# A nanobody interface with a UPF0236 family protein

The target is a UPF0236 family transposase-like protein from Coriobacteriia, possibly a single domain of it.

Target sequence: MVAAAMRKIAAGVLRRCIERFDAELVGNMPRGWSVHERAVRTLVTLVGGIAFVRTVFRDEFGRRRALADELLGIPPRARVSPGRS

Starting nanobody (VHH): QVQLQESGGGSVQPGGSLTLSCAASGYGYIMLSAGWFRQAPGKENEGVAAIWVKIGVTTYADSVKGRFTISRDNAKDTVYLRMNSLKPEDTAIYYCASNFRRIGTDESDYYWGQGTQVTVSS

This is the structural model for those sequences.
């Protein structure tokens, strides 16, 4: 009971930290960058499953980039295949 | 009003190095981000490097990764582009662009410099 409550609190803190980081990227983005969409990413972490909303940007070359994911070392979305088990 | 002035351009041989500077002048503004862009004759303007000032995040075009470095002097509102291993394809006019917020407001805008020529030729 205590351990489960602590994991839930930790997951909430992690989610909020990621979302604040993403907001800083959006609010201060350089010229040539734009917001393509905001999308949910789900991860399994040491503190459990988390879901967070972050921005998919369009860079100055038209490439779509989830910059927060890249900077935090989160892999790109899996291809249509099952991914690694 | 914010003004941006680029400097440090010039002519170099292939393999050479240059460092561009972009100095901001004006009171009452905070720099949020900065970037370098370039335009070669007959080509579209392309981004080269960018920096988010507060968090220190940098990004680079694939064609310049490992050769160019963007940085900022914390004591001044000056942004640098250190260019190493220059190639003829790097020949272009280089522009600085920065996003500034007016102190006391939540509004920001983008400002451009006048450009500086970089020429890489044998």
């Amino acid at each position: 009971m205590v351990a489960a409550a602590m994991r839930k609190i930790a997951a909430g803190v992690l989610r909020r930290c990621i979302e604040r980081f993403d907001a800083e990227l959006v609010g201060n983005m350089p010229r040539g960058w734009s917001v393509h969409e905001r999308a949910v990413r789900t991860l399994v972490t040491l503190v459990g499953g988390i879901a967070f909303v972050r921005t998919v940007f369009r860079d100055e070359f038209g490439r779509r980039r989830a910059l927060a994911d890249e900077l935090l070392g989160i892999p790109p979305r899996a291809r249509v295949s099952p991914g690694r088990s | 009003q914010v003004q941006l002035q680029e400097s440090g351009g010039g002519s170099v041989q292939p393999g050479g190095s240059l460092t561009l500077s972009c100095a901001a002048s004006g009171y009452g503004y905070i720099m949020l981000s900065a970037g370098w862009f370039r335009q070669a004759p007959g080509k579209e303007n392309e981004g080269v490097a960018a920096i988010w000032v507060k968090i220190g995040v940098t990004t680079y075009a694939d064609s310049v990764k490992g050769r160019f470095t963007i940085s900022r002097d914390n004591a001044k509102d000056t942004v640098y582009l250190r260019m190493n291993s220059l190639k003829p394809e790097d020949t272009a006019i280089y522009y600085c662009a920065s996003n500034f917020r007016r102190i006391g407001t939540d509004e920001s805008d983008y400002y451009w410099g006048q450009g500086t020529q970089v020429t890489v030729s044998s």

The target's site includes a helical stretch from Leu25 to Asn28, a loop carrying Met29, Pro30, Arg31 and Trp33, and strand, loop and helix residues between Asp59 and Leu71. Numbering is sequential along each chain and follows no antibody scheme. All structures and binding effects are computed by a predictive model, not measured. Each candidate is compared with its parent, the best design so far.

## CDR1 and CDR2

The first candidate changes binder Leu32 to Phe and Lys54 to Arg. Neither original residue has assignable contacts, because the starting design cannot be placed reliably on the target. Predicted binding is stronger, and the candidate becomes the parent. Phe32 rests against target Asn28, while Arg54 finds no lasting partner; either substitution could be responsible.

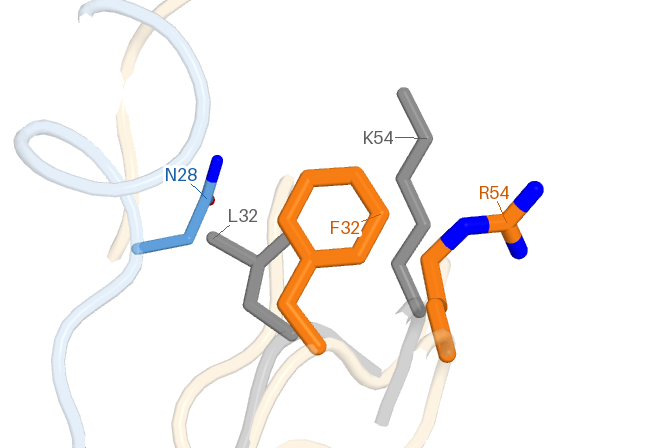
Leu32 to Phe and Lys54 to Arg with target Asn28, the old binder overlaid on the new pose (old side chains gray, new orange, target residues blue). Only one of the repeated predictions is pictured each time, with dashes for its possible hydrogen bonds; a bond that most other predictions lack is treated as absent in the text.

Binder Thr59 to Ile is paired with Arg101 to Lys. Thr59 packs against target Trp33 and Phe61 and hydrogen-bonds to target Asp59 and Arg63, while Arg101 forms a salt bridge with target Glu24. Predicted affinity falls sharply, and the pair is discarded. No reliable binding mode remains. Losing the threonine hydroxyl is a plausible cause, although the shorter lysine may also contribute.

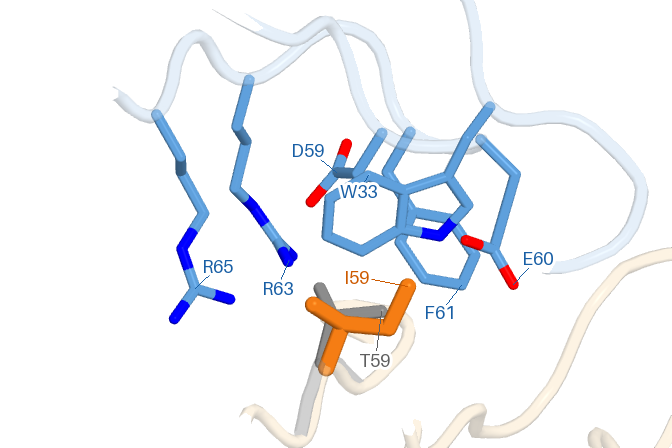
Thr59 to Ile, overlaid on the parent's pose, with target Trp33, Asp59, Glu60, Phe61, Arg63 and Arg65.

The next candidate combines Ile30 to Thr, Phe32 back to Leu, Trp52 to Phe and Val57 to Tyr. Ile30 has no consistent contact, Phe32 touches target Asn28, and Val57 touches target Leu67 and Leu71. Trp52 lies against target Leu25, Asn28, Met29, Pro30, Trp33, Phe57 and Leu67. The combination is superior by the score and is carried forward.

Thr30 and Leu32 behave like their predecessors, and Phe52 keeps every partner except target Phe57. Tyr57 packs against target Trp33 and Leu67 and hydrogen-bonds to target Arg65 and Glu70. Elsewhere, binder Thr59 trades target Asp59 and Phe61 for a bond to Glu60, and binder Thr58 loses its backbone bond to target Arg65. Binder Ala97 and Asn99 reach target Arg31 and Met29, respectively. Tyrosine's ring and hydroxyl seem suited to a nonpolar patch with a charged rim, but its contribution is not isolated.

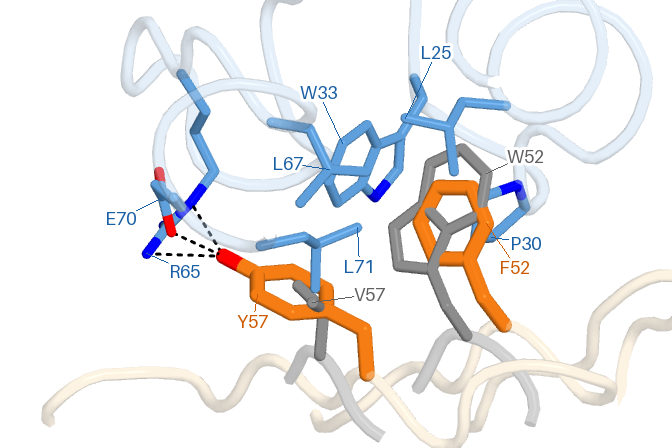
Trp52 to Phe and Val57 to Tyr with target Leu25, Pro30, Trp33, Arg65, Leu67, Glu70 and Leu71.

## CDR3 and the target loop

Binder Tyr110 to Glu replaces a residue that packs against target Pro30 and Arg31 and hydrogen-bonds to the backbone of target Met29. The substitution is predicted to destabilize the complex severely and is dropped. The binder no longer docks reliably. A charge may be costly to bury against the proline, even with an arginine nearby.

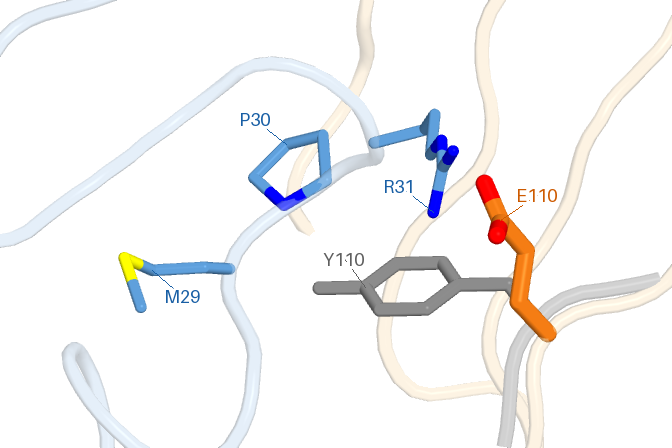
Tyr110 to Glu, overlaid on the parent's pose, with target Met29, Pro30 and Arg31.

Asn99 to Lys comes with Asp109 to Asn. Binder Asn99 hydrogen-bonds to the target backbone at Gly27 and Met29, whereas Asp109 has no regular partner. Predicted affinity rises, and both substitutions enter the parent. Lys99 keeps only the Gly27 bond and Asn109 stays free, so the contacts do not explain the gain. Both changes make CDR3 more positive, which may matter.

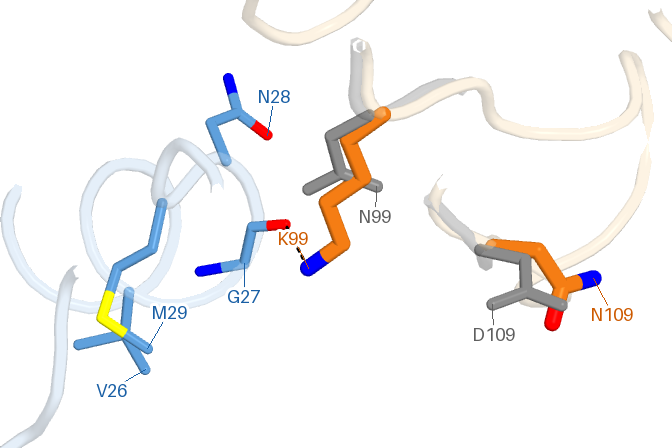
Asn99 to Lys and Asp109 to Asn with target Val26, Gly27, Asn28 and Met29.

Ile103 to Pro alters a binder residue with no persistent target contact. Predicted binding is essentially unchanged, and the parent stays. Proline is equally uninvolved, and the loop appears to accept its restricted backbone.

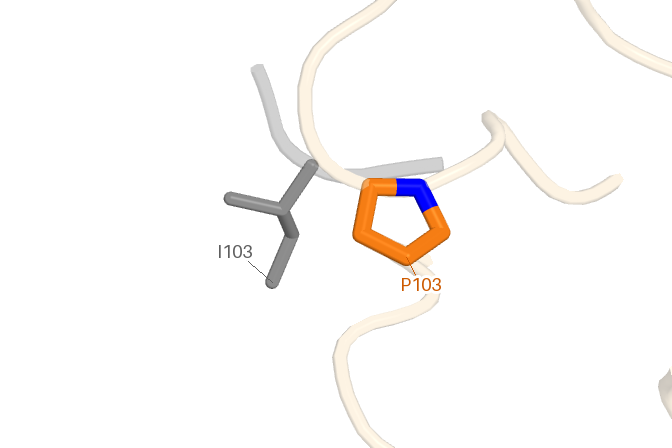
Ile103 to Pro, with no target residue near enough to draw.

Tyr110 to Asn puts a small neutral amide in place of the binder ring that meets target Met29, Pro30 and Arg31. The candidate is about level by the score and is not adopted. Asn110 only grazes Arg31, while binder Lys99 gains a bond to the Met29 backbone, perhaps compensating. The ring is dispensable in this parent, which suggests that glutamate's penalty in the earlier one came from its charge.

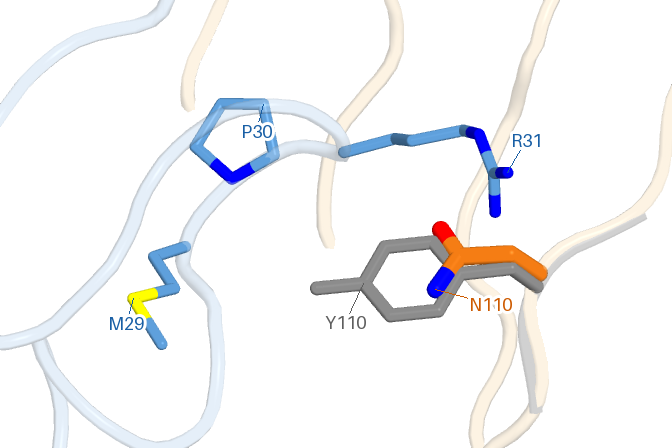
Tyr110 to Asn with target Met29, Pro30 and Arg31.

Lys99 to Arg and Tyr110 to Phe change the binder residues bonded to the target backbone at Gly27 and Met29, respectively. The modelled interaction holds steady, and the parent is retained. Phe110 still lies against target Pro30 and Arg31 but lacks the hydrogen bond. Arg99 packs against target Gly27 and bonds to the backbone of Val26, Gly27 and Met29. The changes may offset each other, or both may matter little.

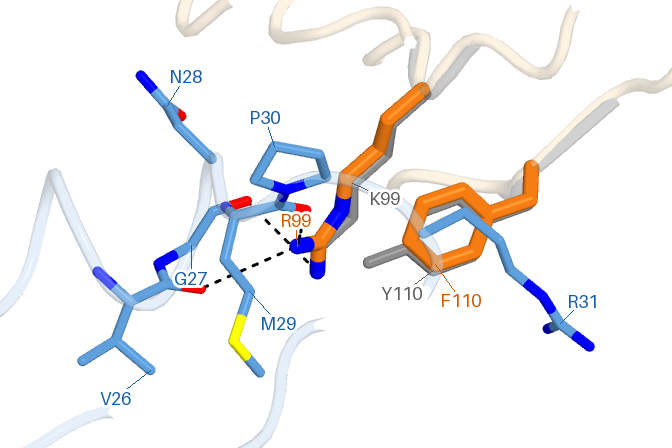
Lys99 to Arg and Tyr110 to Phe with target Val26 through Arg31.

## Side chains across the three binder loops

Ile51 to Trp is combined with Tyr57 to His. Binder Ile51 only brushes target Pro30, while Tyr57 in this parent packs against target Trp33, Leu67 and Leu71 and bonds to Arg65 and Glu70. Predicted binding is much weaker, and neither is kept. Trp51 gains nothing, and His57 retains only the leucine contacts. Binder Ile55 reaches target Phe21, but binder Ser33, Phe52 and Tyr60 lose their links to target Asn28, Met29 and Arg63, respectively. Histidine may be too short to reach the charged rim, although the tryptophan could also account for the decline.

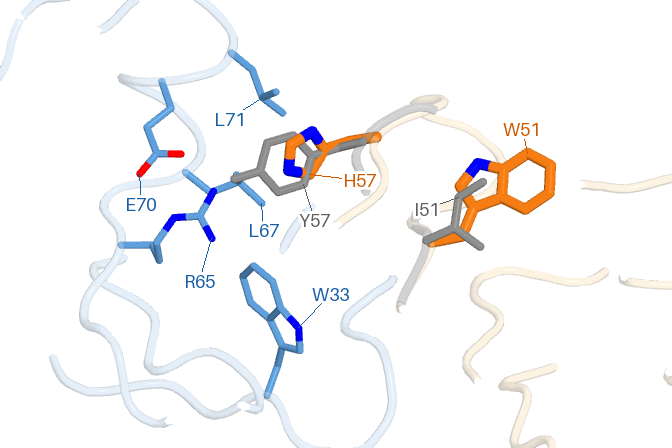
Tyr57 to His and Ile51 to Trp with target Trp33, Arg65, Leu67, Glu70 and Leu71.

Leu32 to Ile reshapes the binder side chain resting on target Asn28. This candidate is inferior by the score, so leucine stays. Ile32 touches the same residue, leaving the loss unexplained by contacts; branching nearer the backbone may suit CDR1 less well.

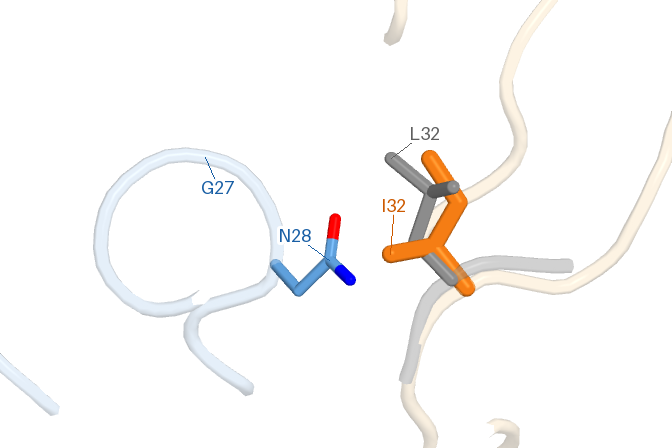
Leu32 to Ile with target Gly27 and Asn28.

Phe100 to Leu changes a CDR3 residue with no lasting hold on the target. The modelled interaction gets stronger, and this candidate becomes the parent. Leu100 also lacks a steady partner, and binder Tyr57 loses contact with target Leu71. These contacts offer no explanation, so the benefit may be indirect, through loop shape.

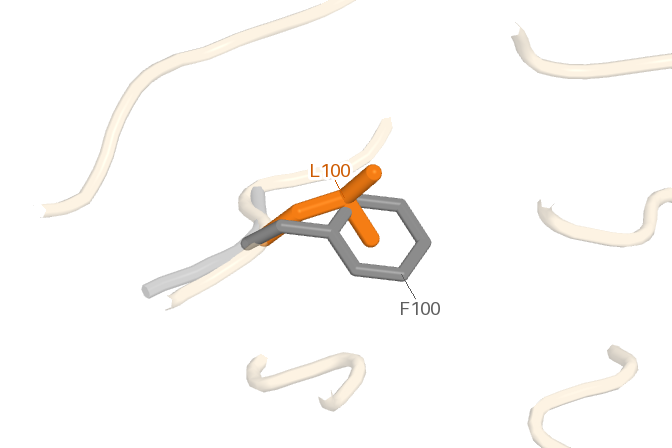
Phe100 to Leu, with no target residue near enough to draw.

Ile51 to Trp is then made alone, at the binder position that skims target Pro30. Predicted affinity falls steeply, and isoleucine is retained. Trp51 still hardly meets Pro30. Binder Ile55 and Tyr57 gain target Leu25 and Leu71, respectively, but the bonds from binder Ser33 to target Asn28 and from binder Tyr60 to target Arg63 disappear again. The bulky ring probably displaces its neighbours. Because it suffices for a large loss, the effect of the earlier His57 remains unknown.

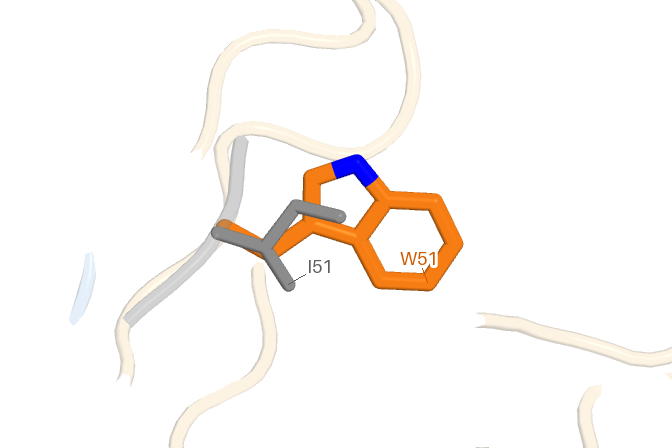
Ile51 to Trp, with no target residue near enough to draw.

## The surface around target Pro30 and Trp33

One candidate joins Ser33 to Tyr, Ile51 to Leu, Phe52 to Trp and Tyr57 to Glu. Binder Ser33 bonds to the target backbone at Asn28 and Met29 and packs against Pro30, which binder Ile51 brushes. Phe52 covers the patch around target Pro30 and Trp33, and Tyr57 meets target Trp33, Arg65, Leu67 and Glu70. The candidate is far inferior by the score and is set aside. It has no dependable placement. Since Trp52 permitted docking earlier, likelier causes include crowding by Tyr33 and repulsion between Glu57 and target Glu70.

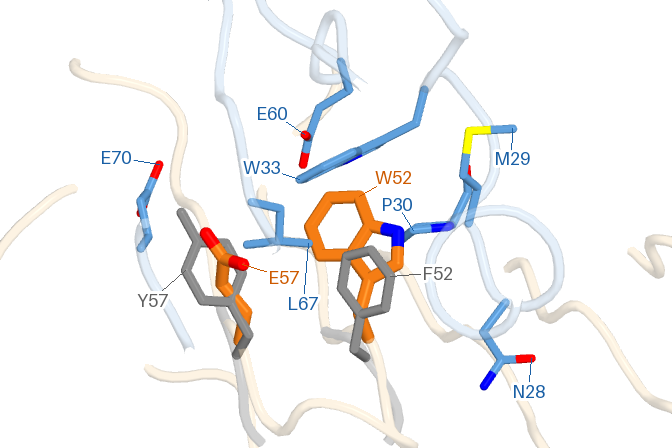
Phe52 to Trp and Tyr57 to Glu, overlaid on the parent's pose, with target Asn28, Met29, Pro30, Trp33, Glu60, Leu67 and Glu70.

Leu32 to Tyr and Ser33 to Val alter binder neighbours that both contact target Asn28, with Ser33 also meeting target Met29 and Pro30. The modelled interaction gets much weaker, and the parent stands. No well-defined complex emerges. Valine has no hydroxyl to offer the target backbone, which may explain the loss, though Tyr32 cannot be excluded.

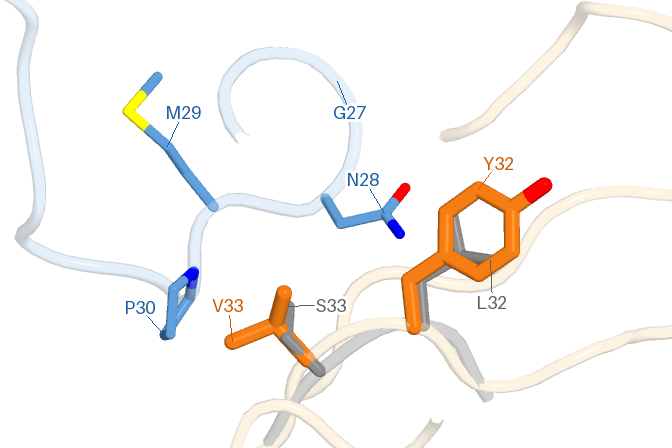
Ser33 to Val and Leu32 to Tyr, overlaid on the parent's pose, with target Gly27 through Pro30.

Another candidate carries Leu32 to Met, Ala50 to Ile, Ile51 to Thr and Lys99 to Thr. Binder Leu32 touches target Asn28, Ile51 grazes target Pro30, and Lys99 bonds to target Gly27. Ala50 sits against target Pro30 and bonds through its backbone to target Glu60. The set is predicted to destabilize the complex greatly and is discarded. The binder's position becomes uncertain. Ile50 may be too large beside the proline, but the individual effects cannot be separated.

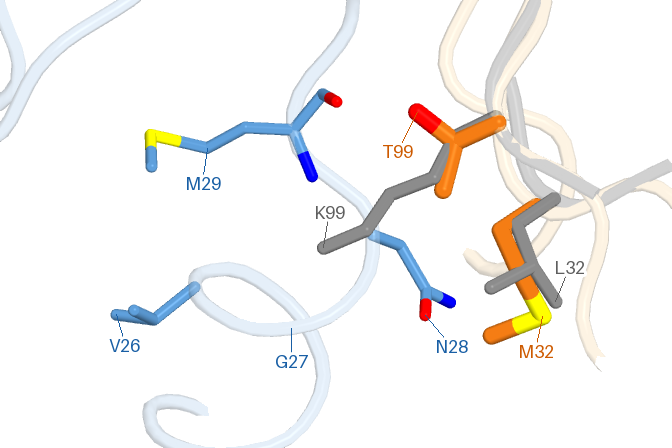
Leu32 to Met and Lys99 to Thr, overlaid on the parent's pose, with target Val26 through Met29.

Ser33 to Ile, Ala50 to Gly, Thr59 to Phe and Tyr110 to Lys are made together. Binder Ser33, Ala50 and Tyr110 all adjoin target Pro30, while Thr59 touches target Trp33 and bonds to Glu60. Predicted binding is far weaker, and none is adopted. No trustworthy arrangement is found. Lost hydroxyl groups, altered packing around the proline and the new charge could each contribute.

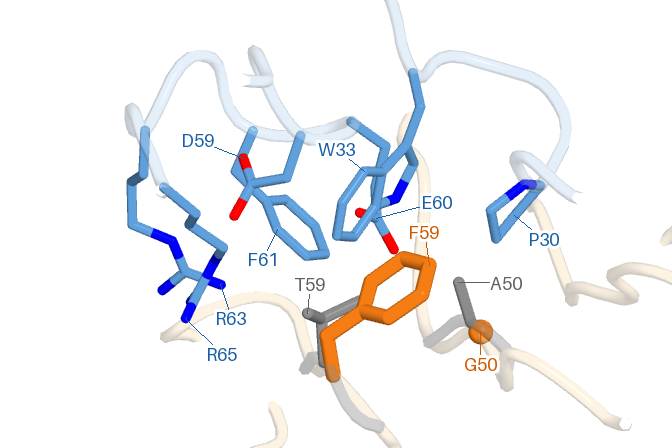
Thr59 to Phe and Ala50 to Gly, overlaid on the parent's pose, with target Pro30, Trp33, Asp59, Glu60, Phe61, Arg63 and Arg65.

Leu32 to Gln accompanies Thr59 to Trp, replacing the binder's partner for target Asn28 and its partner for target Trp33 and Glu60. Predicted affinity falls a long way, leaving the parent in place. Docking is again unreliable. Every candidate with a larger, hydroxyl-free residue at binder position 59 behaves this way, suggesting a tight polar niche, although each carries other substitutions.

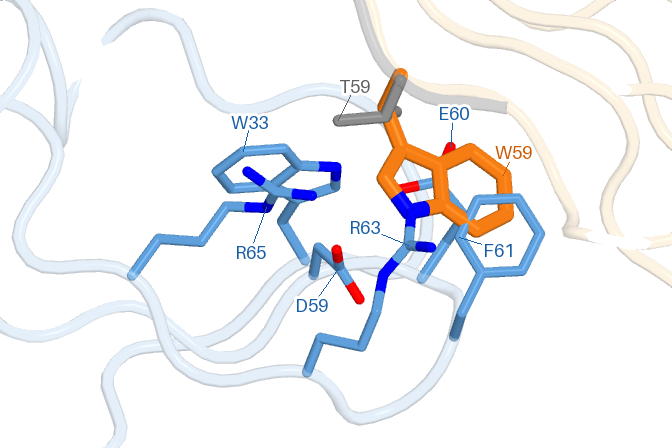
Thr59 to Trp, overlaid on the parent's pose, with target Trp33, Asp59, Glu60, Phe61, Arg63 and Arg65.

A further candidate combines Leu32 to Tyr, Ala34 to Ser, Phe52 to Ile and Lys99 to Arg. Binder Leu32 meets target Asn28, Ala34 skims target Pro30, and Lys99 bonds to target Gly27. Phe52 spans target Leu25, Asn28, Met29, Pro30, Trp33 and Leu67. The result is greatly inferior by the score and is not kept. Ile52 reaches only Pro30 and Trp33, and Ser34 has no stable contact. Tyr32 still meets Asn28, Arg99 adds packing against Gly27 and a bond to Met29, and binder Ile55 gains target Leu71. Reduced coverage at position 52 is a likely, though not isolated, cause.

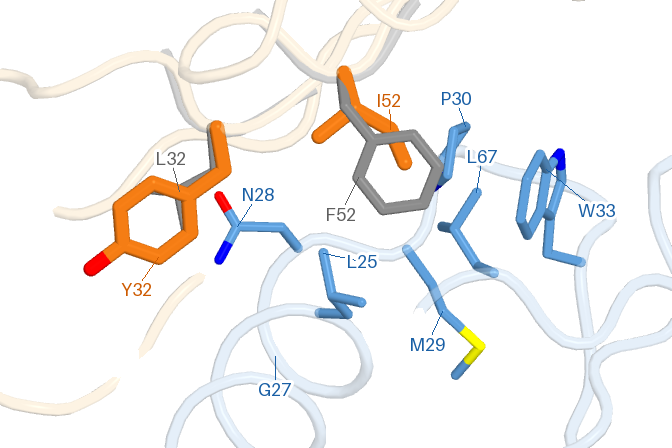
Phe52 to Ile and Leu32 to Tyr with target Leu25, Gly27 through Pro30, Trp33 and Leu67.

## The interface as a whole

The best design is the parent established by Phe100 to Leu. It also carries Ile30 to Thr, Trp52 to Phe, Lys54 to Arg, Val57 to Tyr, Asn99 to Lys and Asp109 to Asn. It is far superior to the start by the score, and its interface is predicted with confidence.

Final sequence: QVQLQESGGGSVQPGGSLTLSCAASGYGYTMLSAGWFRQAPGKENEGVAAIFVRIGYTTYADSVKGRFTISRDNAKDTVYLRMNSLKPEDTAIYYCASKLRRIGTDESNYYWGQGTQVTVSS

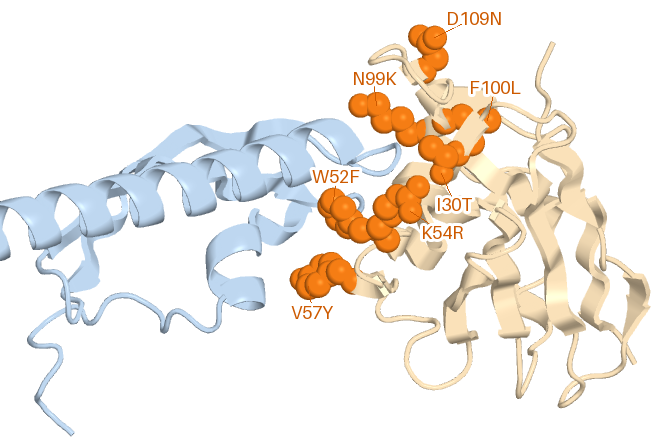
The final complex, with the target pale blue, the binder pale orange and side chains that differ from the start as orange spheres.

The predictions favor a binder that surrounds target Pro30 and Trp33 and hydrogen-bonds to the target backbone from Gly27 to Met29. In CDR2, this means an aromatic residue at 52, here phenylalanine, to cover the largely nonpolar patch, and tyrosine at 57 to reach target Arg65 and Glu70. Small binder residues complete the fit: Ser33 and Thr59 with their hydroxyls, and Ala50. These preferences all rest on combined substitutions. Around this core, binder Phe37, Ala97 and Trp112 pack against target Arg31, binder Ala61 meets target Phe61, and binder Tyr60 and Asp62 hold target Arg63 by a backbone bond and a salt bridge.

The predictions also favor leucine over isoleucine at binder position 32 and over phenylalanine at 100. They accept a long hydrogen-bond donor at 99 and neutral Tyr, Phe or Asn at 110. They disfavor tryptophan at 51 and glutamate at 110 and, less certainly, larger side chains at 33, 50 and 59 or loss of the ring at 52.